Client: What are the starting molecules?

Consultant: The target is the C-terminal domain of an RNA polymerase alpha subunit from Alphaproteobacteria: MQPCDKEKTAQFDYSRLGKSFSVLSKPAQRALINNGIFTTSDLAKWTRADLAKLHGIGPSAFPKLDGILGADGLAFKR

The binder is a nanobody, numbered sequentially rather than by an antibody scheme: EVQLLESGGGLVQAGDSLRLSCAASGRTDILVLMGWFRQAPGKEREFVAAILIYLGNTYYADSVKGRFTISRDNAKNTVYLQMNSLKPEDTAIYYCAAARRFTIRRYSLASSYDYWGQGTQVTVSS

Folding the sequences together gives this model.
């Protein structure tokens, strides 16, 4: 059984993320990529609650994500 | 709960340098932004500088650009204000402040900051 083969063979091109996202853990960065989130504009389409449900997005990510969004004049969807 | 403790204030001559420190303690993991405000006697509290804790972006009031530098020590939850080329008009009580949120339009507003230190006096004599 190779339960992680898809994730291990996935094409994680971290350069697809805006540079400010590099302050996040690698699991958090992968969670964003796997859900089509590459820019602050993409991220702003999500509520905090929905983003918190993603595997790899824990409580420690949110101060960093708030800073990332705020630097571009954005916030999580209400 | 977050506590902020300033240190490093004092009496200096015009042209001198001084470094302020602000140590944050308690639930510091919720903080996004830390900064400095100052208040001279008879004047309104005014923004000096701020730093995004994790991203490191810095912001300055026009009156201090090029003379003051804000920085952060990741290991100690401590923010510094390096003040060079001090002028008598820099004389004030300097307050450390911290916030749980950041927006590019409101970082210079005192009302955007959730936690405040007790202040440290800086006096610059001519």
């Amino acid at each position: 059984m190779q339960p992680c083969d898809k994730e291990k063979t996935a094409q994680f091109d971290y350069s697809r993320l805006g540079k400010s996202f590099s302050v996040l853990s690698k699991p958090a960065q992968r969670a964003l990529i796997n859900n089509g989130i590459f820019t602050t504009s993409d991220l702003a389409k999500w509520t905090r609650a929905d983003l918190a449900k993603l595997h790899g997005i824990g409580p420690s990510a949110f101060p960093k994500l708030d800073g990332i969004l705020g630097a571009d004049g954005l916030a999580f969807k209400r | 709960e977050v506590q902020l403790l300033e240190s490093g204030g004092g009496l200096v001559q015009a042209g001198d340098s001084l470094r302020l420190s602000c140590a944050a303690s308690g639930r510091t993991d919720i903080l996004v932004l830390m900064g400095w405000f100052r208040q001279a006697p008879g004047k309104e509290r005014e923004f000096v500088a701020a730093i995004l804790i994790y991203l490191g972006n810095t912001y300055y009031a026009d009156s201090v650009k090029g003379r003051f530098t804000i920085s952060r020590d990741n290991a100690k939850n401590t923010v510094y204000l390096q003040m060079n080329s001090l002028k008598p008009e820099d004389t004030a009580i300097y307050y450390c402040a911290a916030a749980r949120r950041f927006t590019i339009r409101r970082y210079s507003l005192a009302s955007s900051y959730d936690y405040w230190g007790q202040g440290t006096q800086v006096t610059v004599s001519s």

All structures and outcomes here come from modelling, without experimental testing.

Client: How does the binder sit?

Consultant: Mostly against one target helix. V32 in CDR1 rests on the target's P63. In CDR2, Y54 lies against P63 and K64, and L55 against V23, G67 and I68. In CDR3, F102 covers G70 and A71, I104 makes a backbone-to-backbone hydrogen bond with G70, and R101 forms a salt bridge with D66 while sitting near the like-charged R48.

Client: What happens if four of those binder residues change, with Y54F, L55G, R101Y and I104G?

Consultant: Predicted affinity is far lower, and no reliable pose emerges. Losing leucine packing and a salt bridge together may be too much.

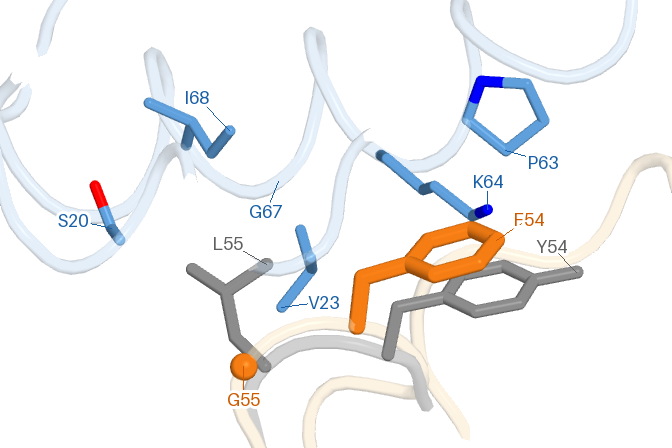
Y54F and L55G overlaid on the earlier pose near V23, P63, K64 and G67, with old side chains gray, new ones orange and target residues blue. Each close-up shows one of several predicted models, with close polar atoms joined by dashes; some don't hold up in repeat predictions, and the text doesn't count them.

Client: And Y54Q, R101Q, F102K and I104H, which include the rings on P63 and G70?

Consultant: This mutant is expected to be a much weaker binder, with no dependable placement. Flexible polar side chains probably replace those flat surfaces poorly.

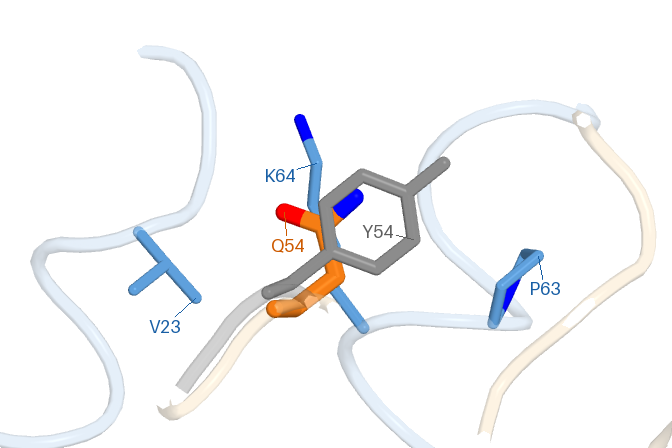
Y54Q overlaid on the earlier pose beside V23, P63 and K64.

Client: What about I104E alone, at the backbone bond to G70?

Consultant: It is predicted to be very harmful, leaving the pose uncertain. Glutamate could still make that bond, so the trouble may be negative charge near the helix end and the target's D72.

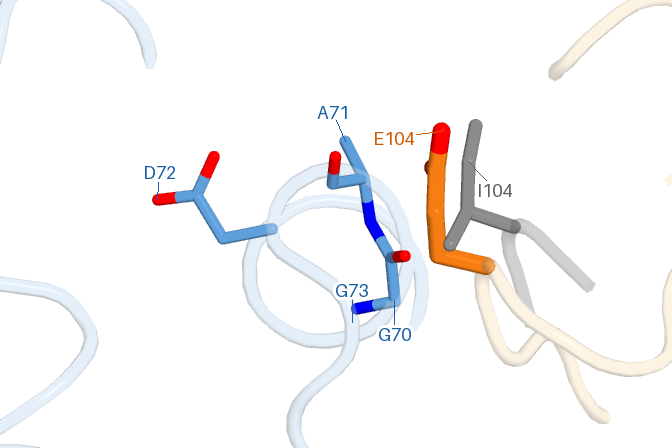
I104E beside G70, A71, D72 and G73.

Client: Suppose I104Y comes with L52F, where the CDR2 leucine grazes G67 and A71?

Consultant: The pair is far inferior by the score and cannot be placed reliably. Either ring might crowd the helix.

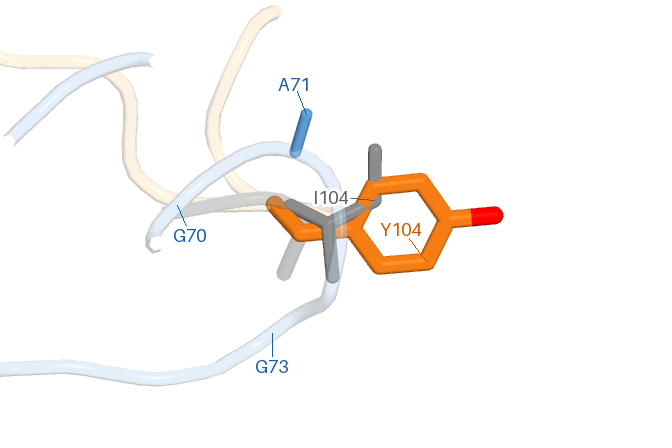
I104Y near G70, A71 and G73.

Client: How about V32I, L52I, L55N and F102Y, spanning the contacts from P63 to A71?

Consultant: Predicted affinity is much lower, without a convincing complex. Asparagine may suit the leucine's nonpolar patch badly, though no change is isolated.

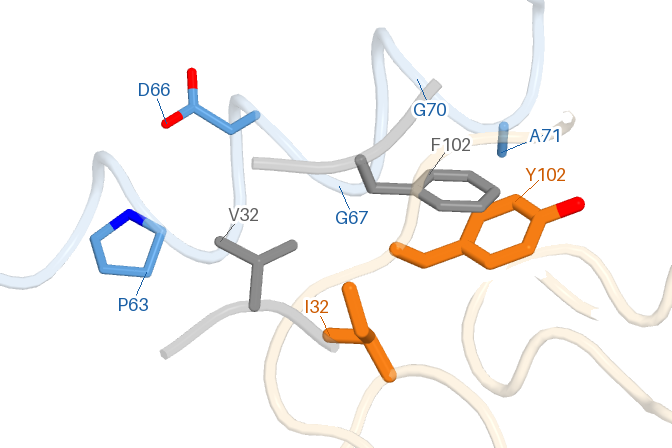
F102Y and V32I along P63, D66, G67, G70 and A71.

Client: What does L55P do to the contact with V23, G67 and I68?

Consultant: It is predicted to be helpful, and this mutant becomes the working design. Proline lies on G67 and A71, whose tiny side chains plausibly let its compact ring come close. The binder's Y54 now reaches V23, V32 gains D66, and L52 settles on A71. Meanwhile F102 loses A71, and I104 its hydrogen bond.

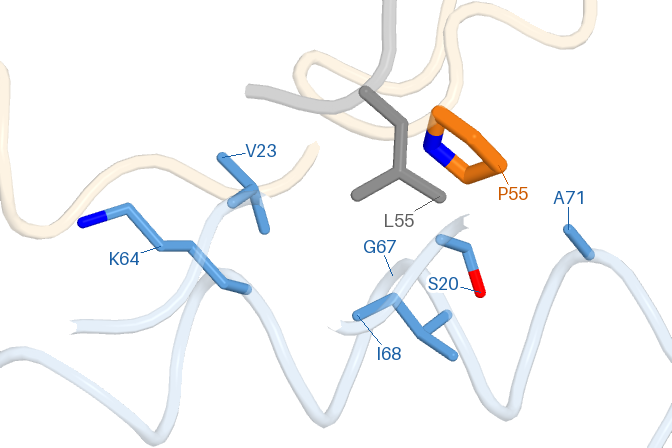
L55P among V23, G67, I68 and A71.

Client: From there, what of Y54H and F102N, replacing the rings on V23 and G70?

Consultant: A far weaker binder is expected, with no trustworthy pose. Both replacements are smaller and more polar, which probably costs packing.

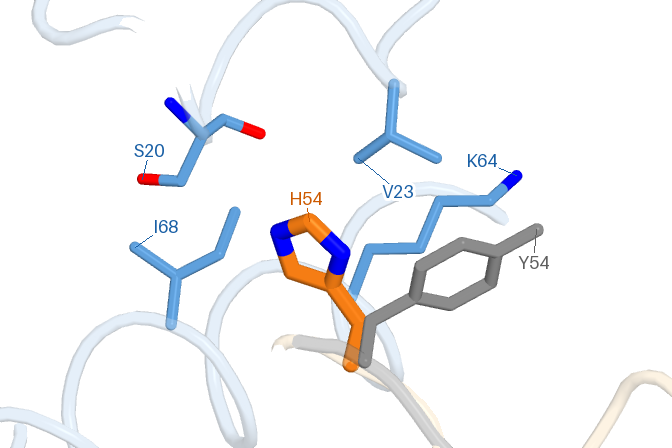
Y54H overlaid on the earlier pose near S20, V23, K64 and I68.

Client: And T103D, at a CDR3 position with no lasting target contact?

Consultant: It is predicted to be harmless, scoring about the same, and is not kept. Aspartate also finds no steady partner, which may explain the indifference.

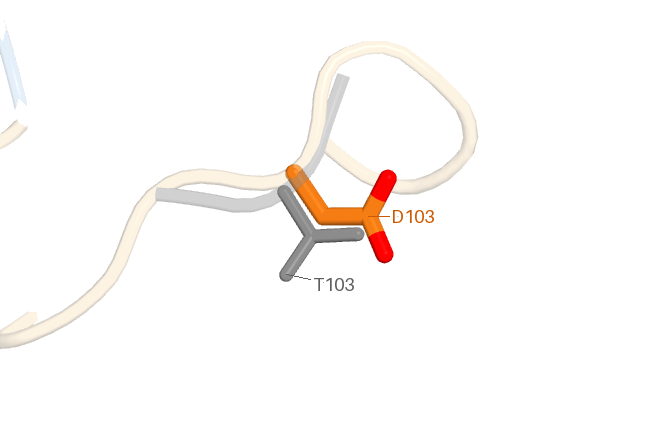
T103D, with no target residue close enough to show.

Client: N57 in CDR2 rests on A71, and F102 on G70. What about N57M with F102T?

Consultant: The mutant is far inferior by the score, and its placement is unresolved. Threonine may be too short to cover G70, though methionine could also be responsible.

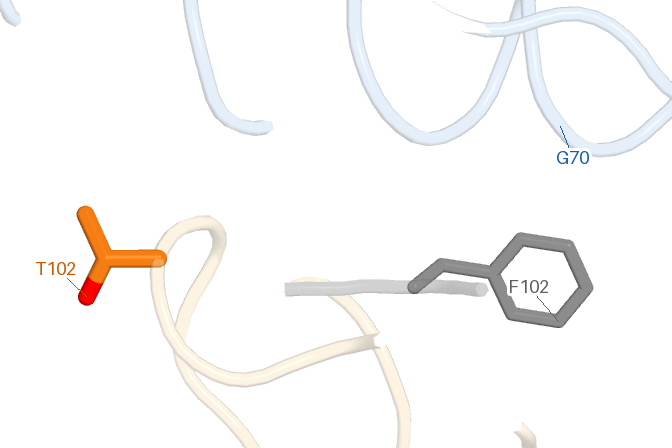
F102T overlaid on the earlier pose at G70.

Client: What about L52I, P55N, R100W and F102Y?

Consultant: The first two sit on A71, with P55 also on G67. R100 in CDR3 brushes D66, and F102 covers G70. Predicted affinity is far lower, with no settled pose. Losing the proline's fit is one possible cause among several.

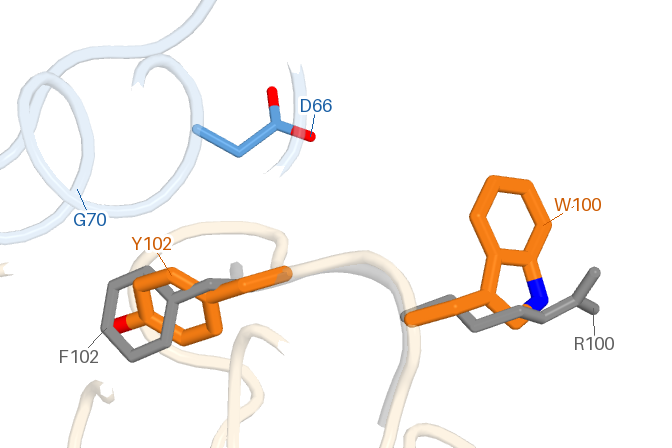
F102Y and R100W overlaid on the earlier pose near D66 and G70.

Client: And I53V, P55I, I104G and S108Y?

Consultant: P55 lies on G67 and A71, I104 now only skims G70, and I53 and S108 have no steady contacts. The combination is predicted to be harmful. Isoleucine 55 meets V23, G67 and I68, as the original leucine did, and Y54 shifts from V23 back to P63. G104 brushes G70 and G73, while V53 and Y108 stay clear. The larger residue at 55 may be displacing the tyrosine.

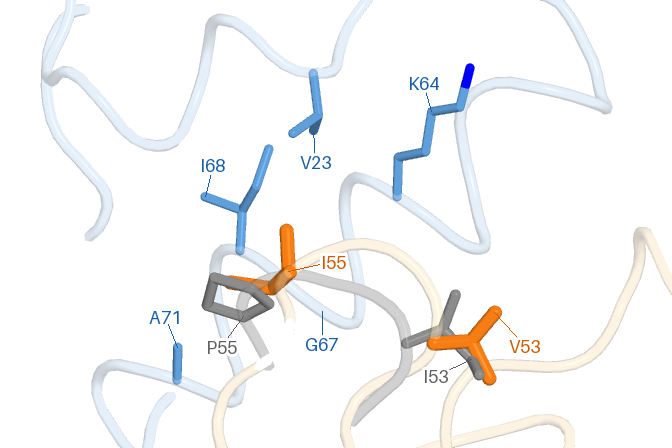
P55I and I53V, shown with V23, G67, I68 and A71.

Client: What if I53V and I104G come with R105H and A110E, two CDR3 positions also lacking steady contacts?

Consultant: This mutant is expected to be a stronger binder, so all four changes enter the working design. H105 lies against the target's G73 and hydrogen-bonds to its backbone. G104 lightly meets G70, G73 and L74, while V53 and E110 remain out of contact. Glycine may let histidine approach the loop beyond the helix, but the credit cannot be divided.

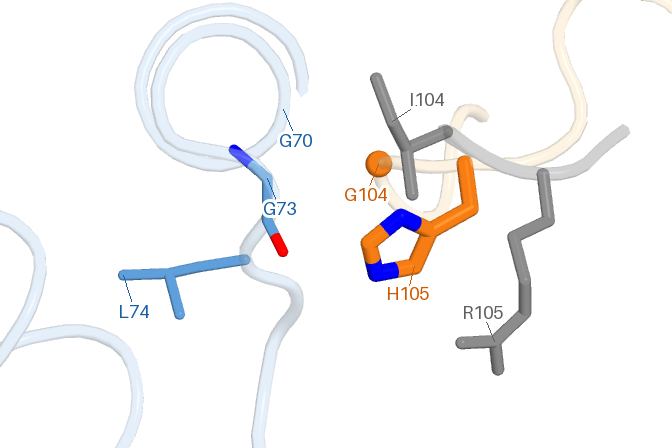
I104G and R105H beside G70, G73 and L74.

Client: L31 in CDR1 grazes P63, and H105 holds G73. What do L31P and H105R do?

Consultant: Predicted affinity is much lower, and the pose becomes unreliable. Arginine may not reproduce histidine's short-range contact, or proline may distort CDR1.

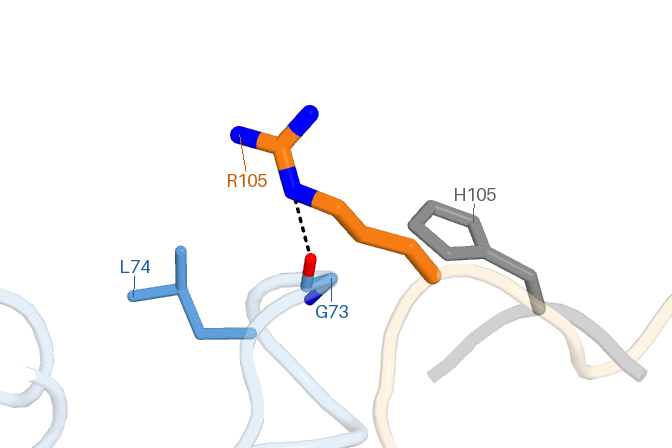
H105R near G73 and L74.

Client: What about Y54F with Y59F?

Consultant: By now Y54 lies against S20, V23 and I68 and hydrogen-bonds to the S20 backbone, while Y59 in CDR2 just brushes G70 and A71. The pair is predicted to be very harmful, yielding no credible pose. Both changes remove a hydroxyl, and the one at 54 probably matters more because it likely supplies that bond.

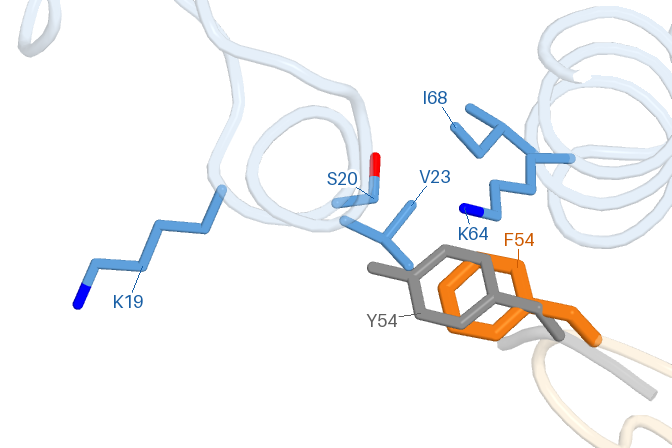
Y54F beside S20, V23, K64 and I68.

Client: And L52I with T103D, where leucine rests on A71 and threonine now skims L74 and A75?

Consultant: The mutant is far superior by the score and becomes the working design. I52 reaches both G67 and A71, while D103 only brushes G73, L74 and A75. Isoleucine's branching near the backbone may suit this shallow surface. T103D did little alone, which points toward L52I, but that was in a different background. The earlier mutants containing L52I also carried several other changes.

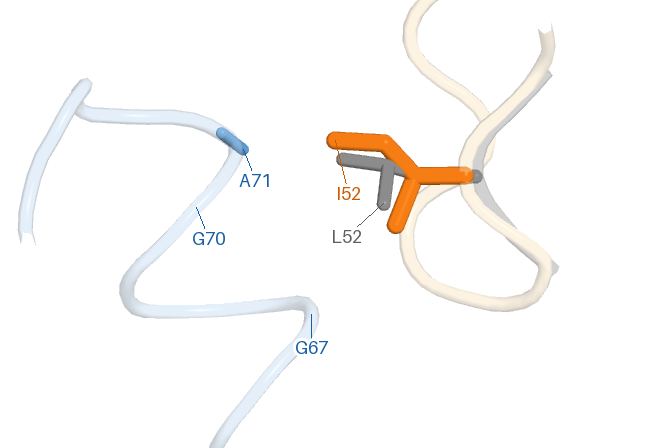
L52I beside G67, G70 and A71.

Client: How do I52Y and Y54R fare, at the G67–A71 patch and the bond to S20?

Consultant: A much weaker binder is expected, with no reliable placement. Tyrosine may be too bulky at 52, and arginine would put positive charge near the target's K64.

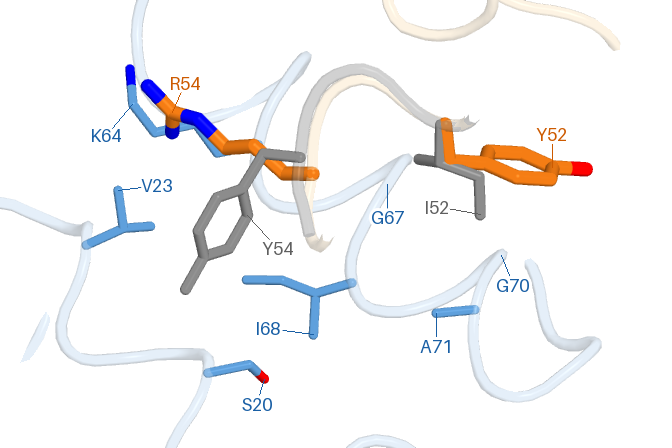
Y54R and I52Y overlaid on the earlier pose near S20, V23, K64, G67 and A71.

Client: What about I30F, where CDR1 grazes P63, with I52N on that same G67–A71 patch?

Consultant: Predicted affinity is far lower. N52 touches G67 and hydrogen-bonds to its backbone but gives up A71, and the binder's P55 loses G67. F30 only skims P59 and P63. The new bond apparently fails to repay the lost nonpolar packing.

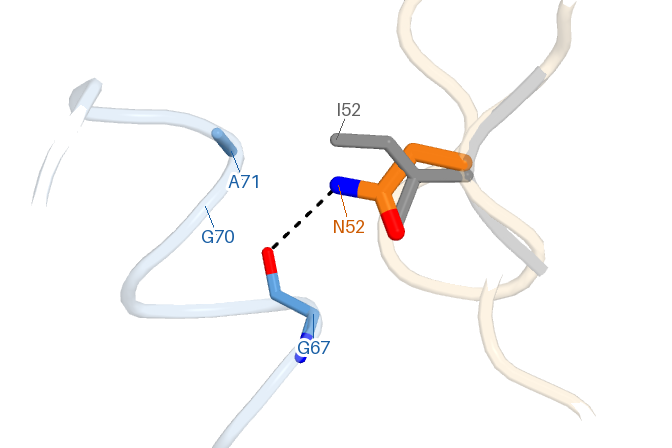
I52N beside G67, G70 and A71.

Client: And D29E, V32L, F102N and D103Y?

Consultant: D29 in CDR1 brushes P63, V32 rests on P63 and D66, F102 covers G70, and D103 skims G73 through A75. The mutant is far inferior by the score, with an uncertain pose. Uncovering G70 or crowding P63 could each contribute.

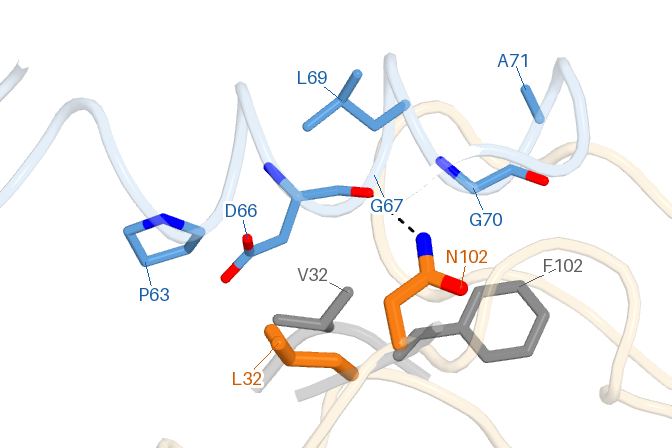
F102N and V32L along P63, D66, G67, G70 and A71.

Client: Which design is best overall?

Consultant: The one carrying L52I, I53V, L55P, T103D, I104G, R105H and A110E. It is expected to be a far stronger binder than the start, and its interface is modelled with confidence.

Its sequence is: EVQLLESGGGLVQAGDSLRLSCAASGRTDILVLMGWFRQAPGKEREFVAAIIVYPGNTYYADSVKGRFTISRDNAKNTVYLQMNSLKPEDTAIYYCAAARRFDGHRYSLESSYDYWGQGTQVTVSS

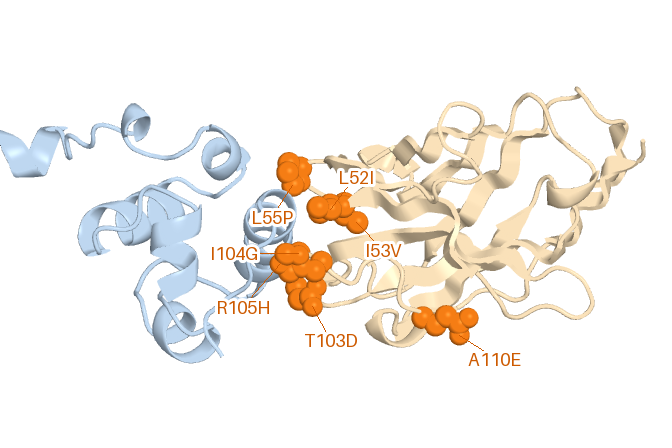
The final complex, with the target pale blue, the binder pale orange and side chains that differ from the start as orange spheres.

Client: What does this target want from a binder?

Consultant: The predictions favor compact nonpolar side chains over its G67 and A71, supplied by the binder's I52 and P55, with N57 alongside and V32 on P63 and D66. They favor rings around that core: tyrosine at 54 to pack by V23 and bond to S20, phenylalanine at 102 over G70, and histidine at 105 against G73, next to glycine at 104. R101 remains against the target's R48 despite their like charges.

They disfavor glutamate at 104 and, with less certainty because those changes came in groups, bulky or polar residues at 52, replacing the proline at 55, and any tested substitute for Y54 or F102.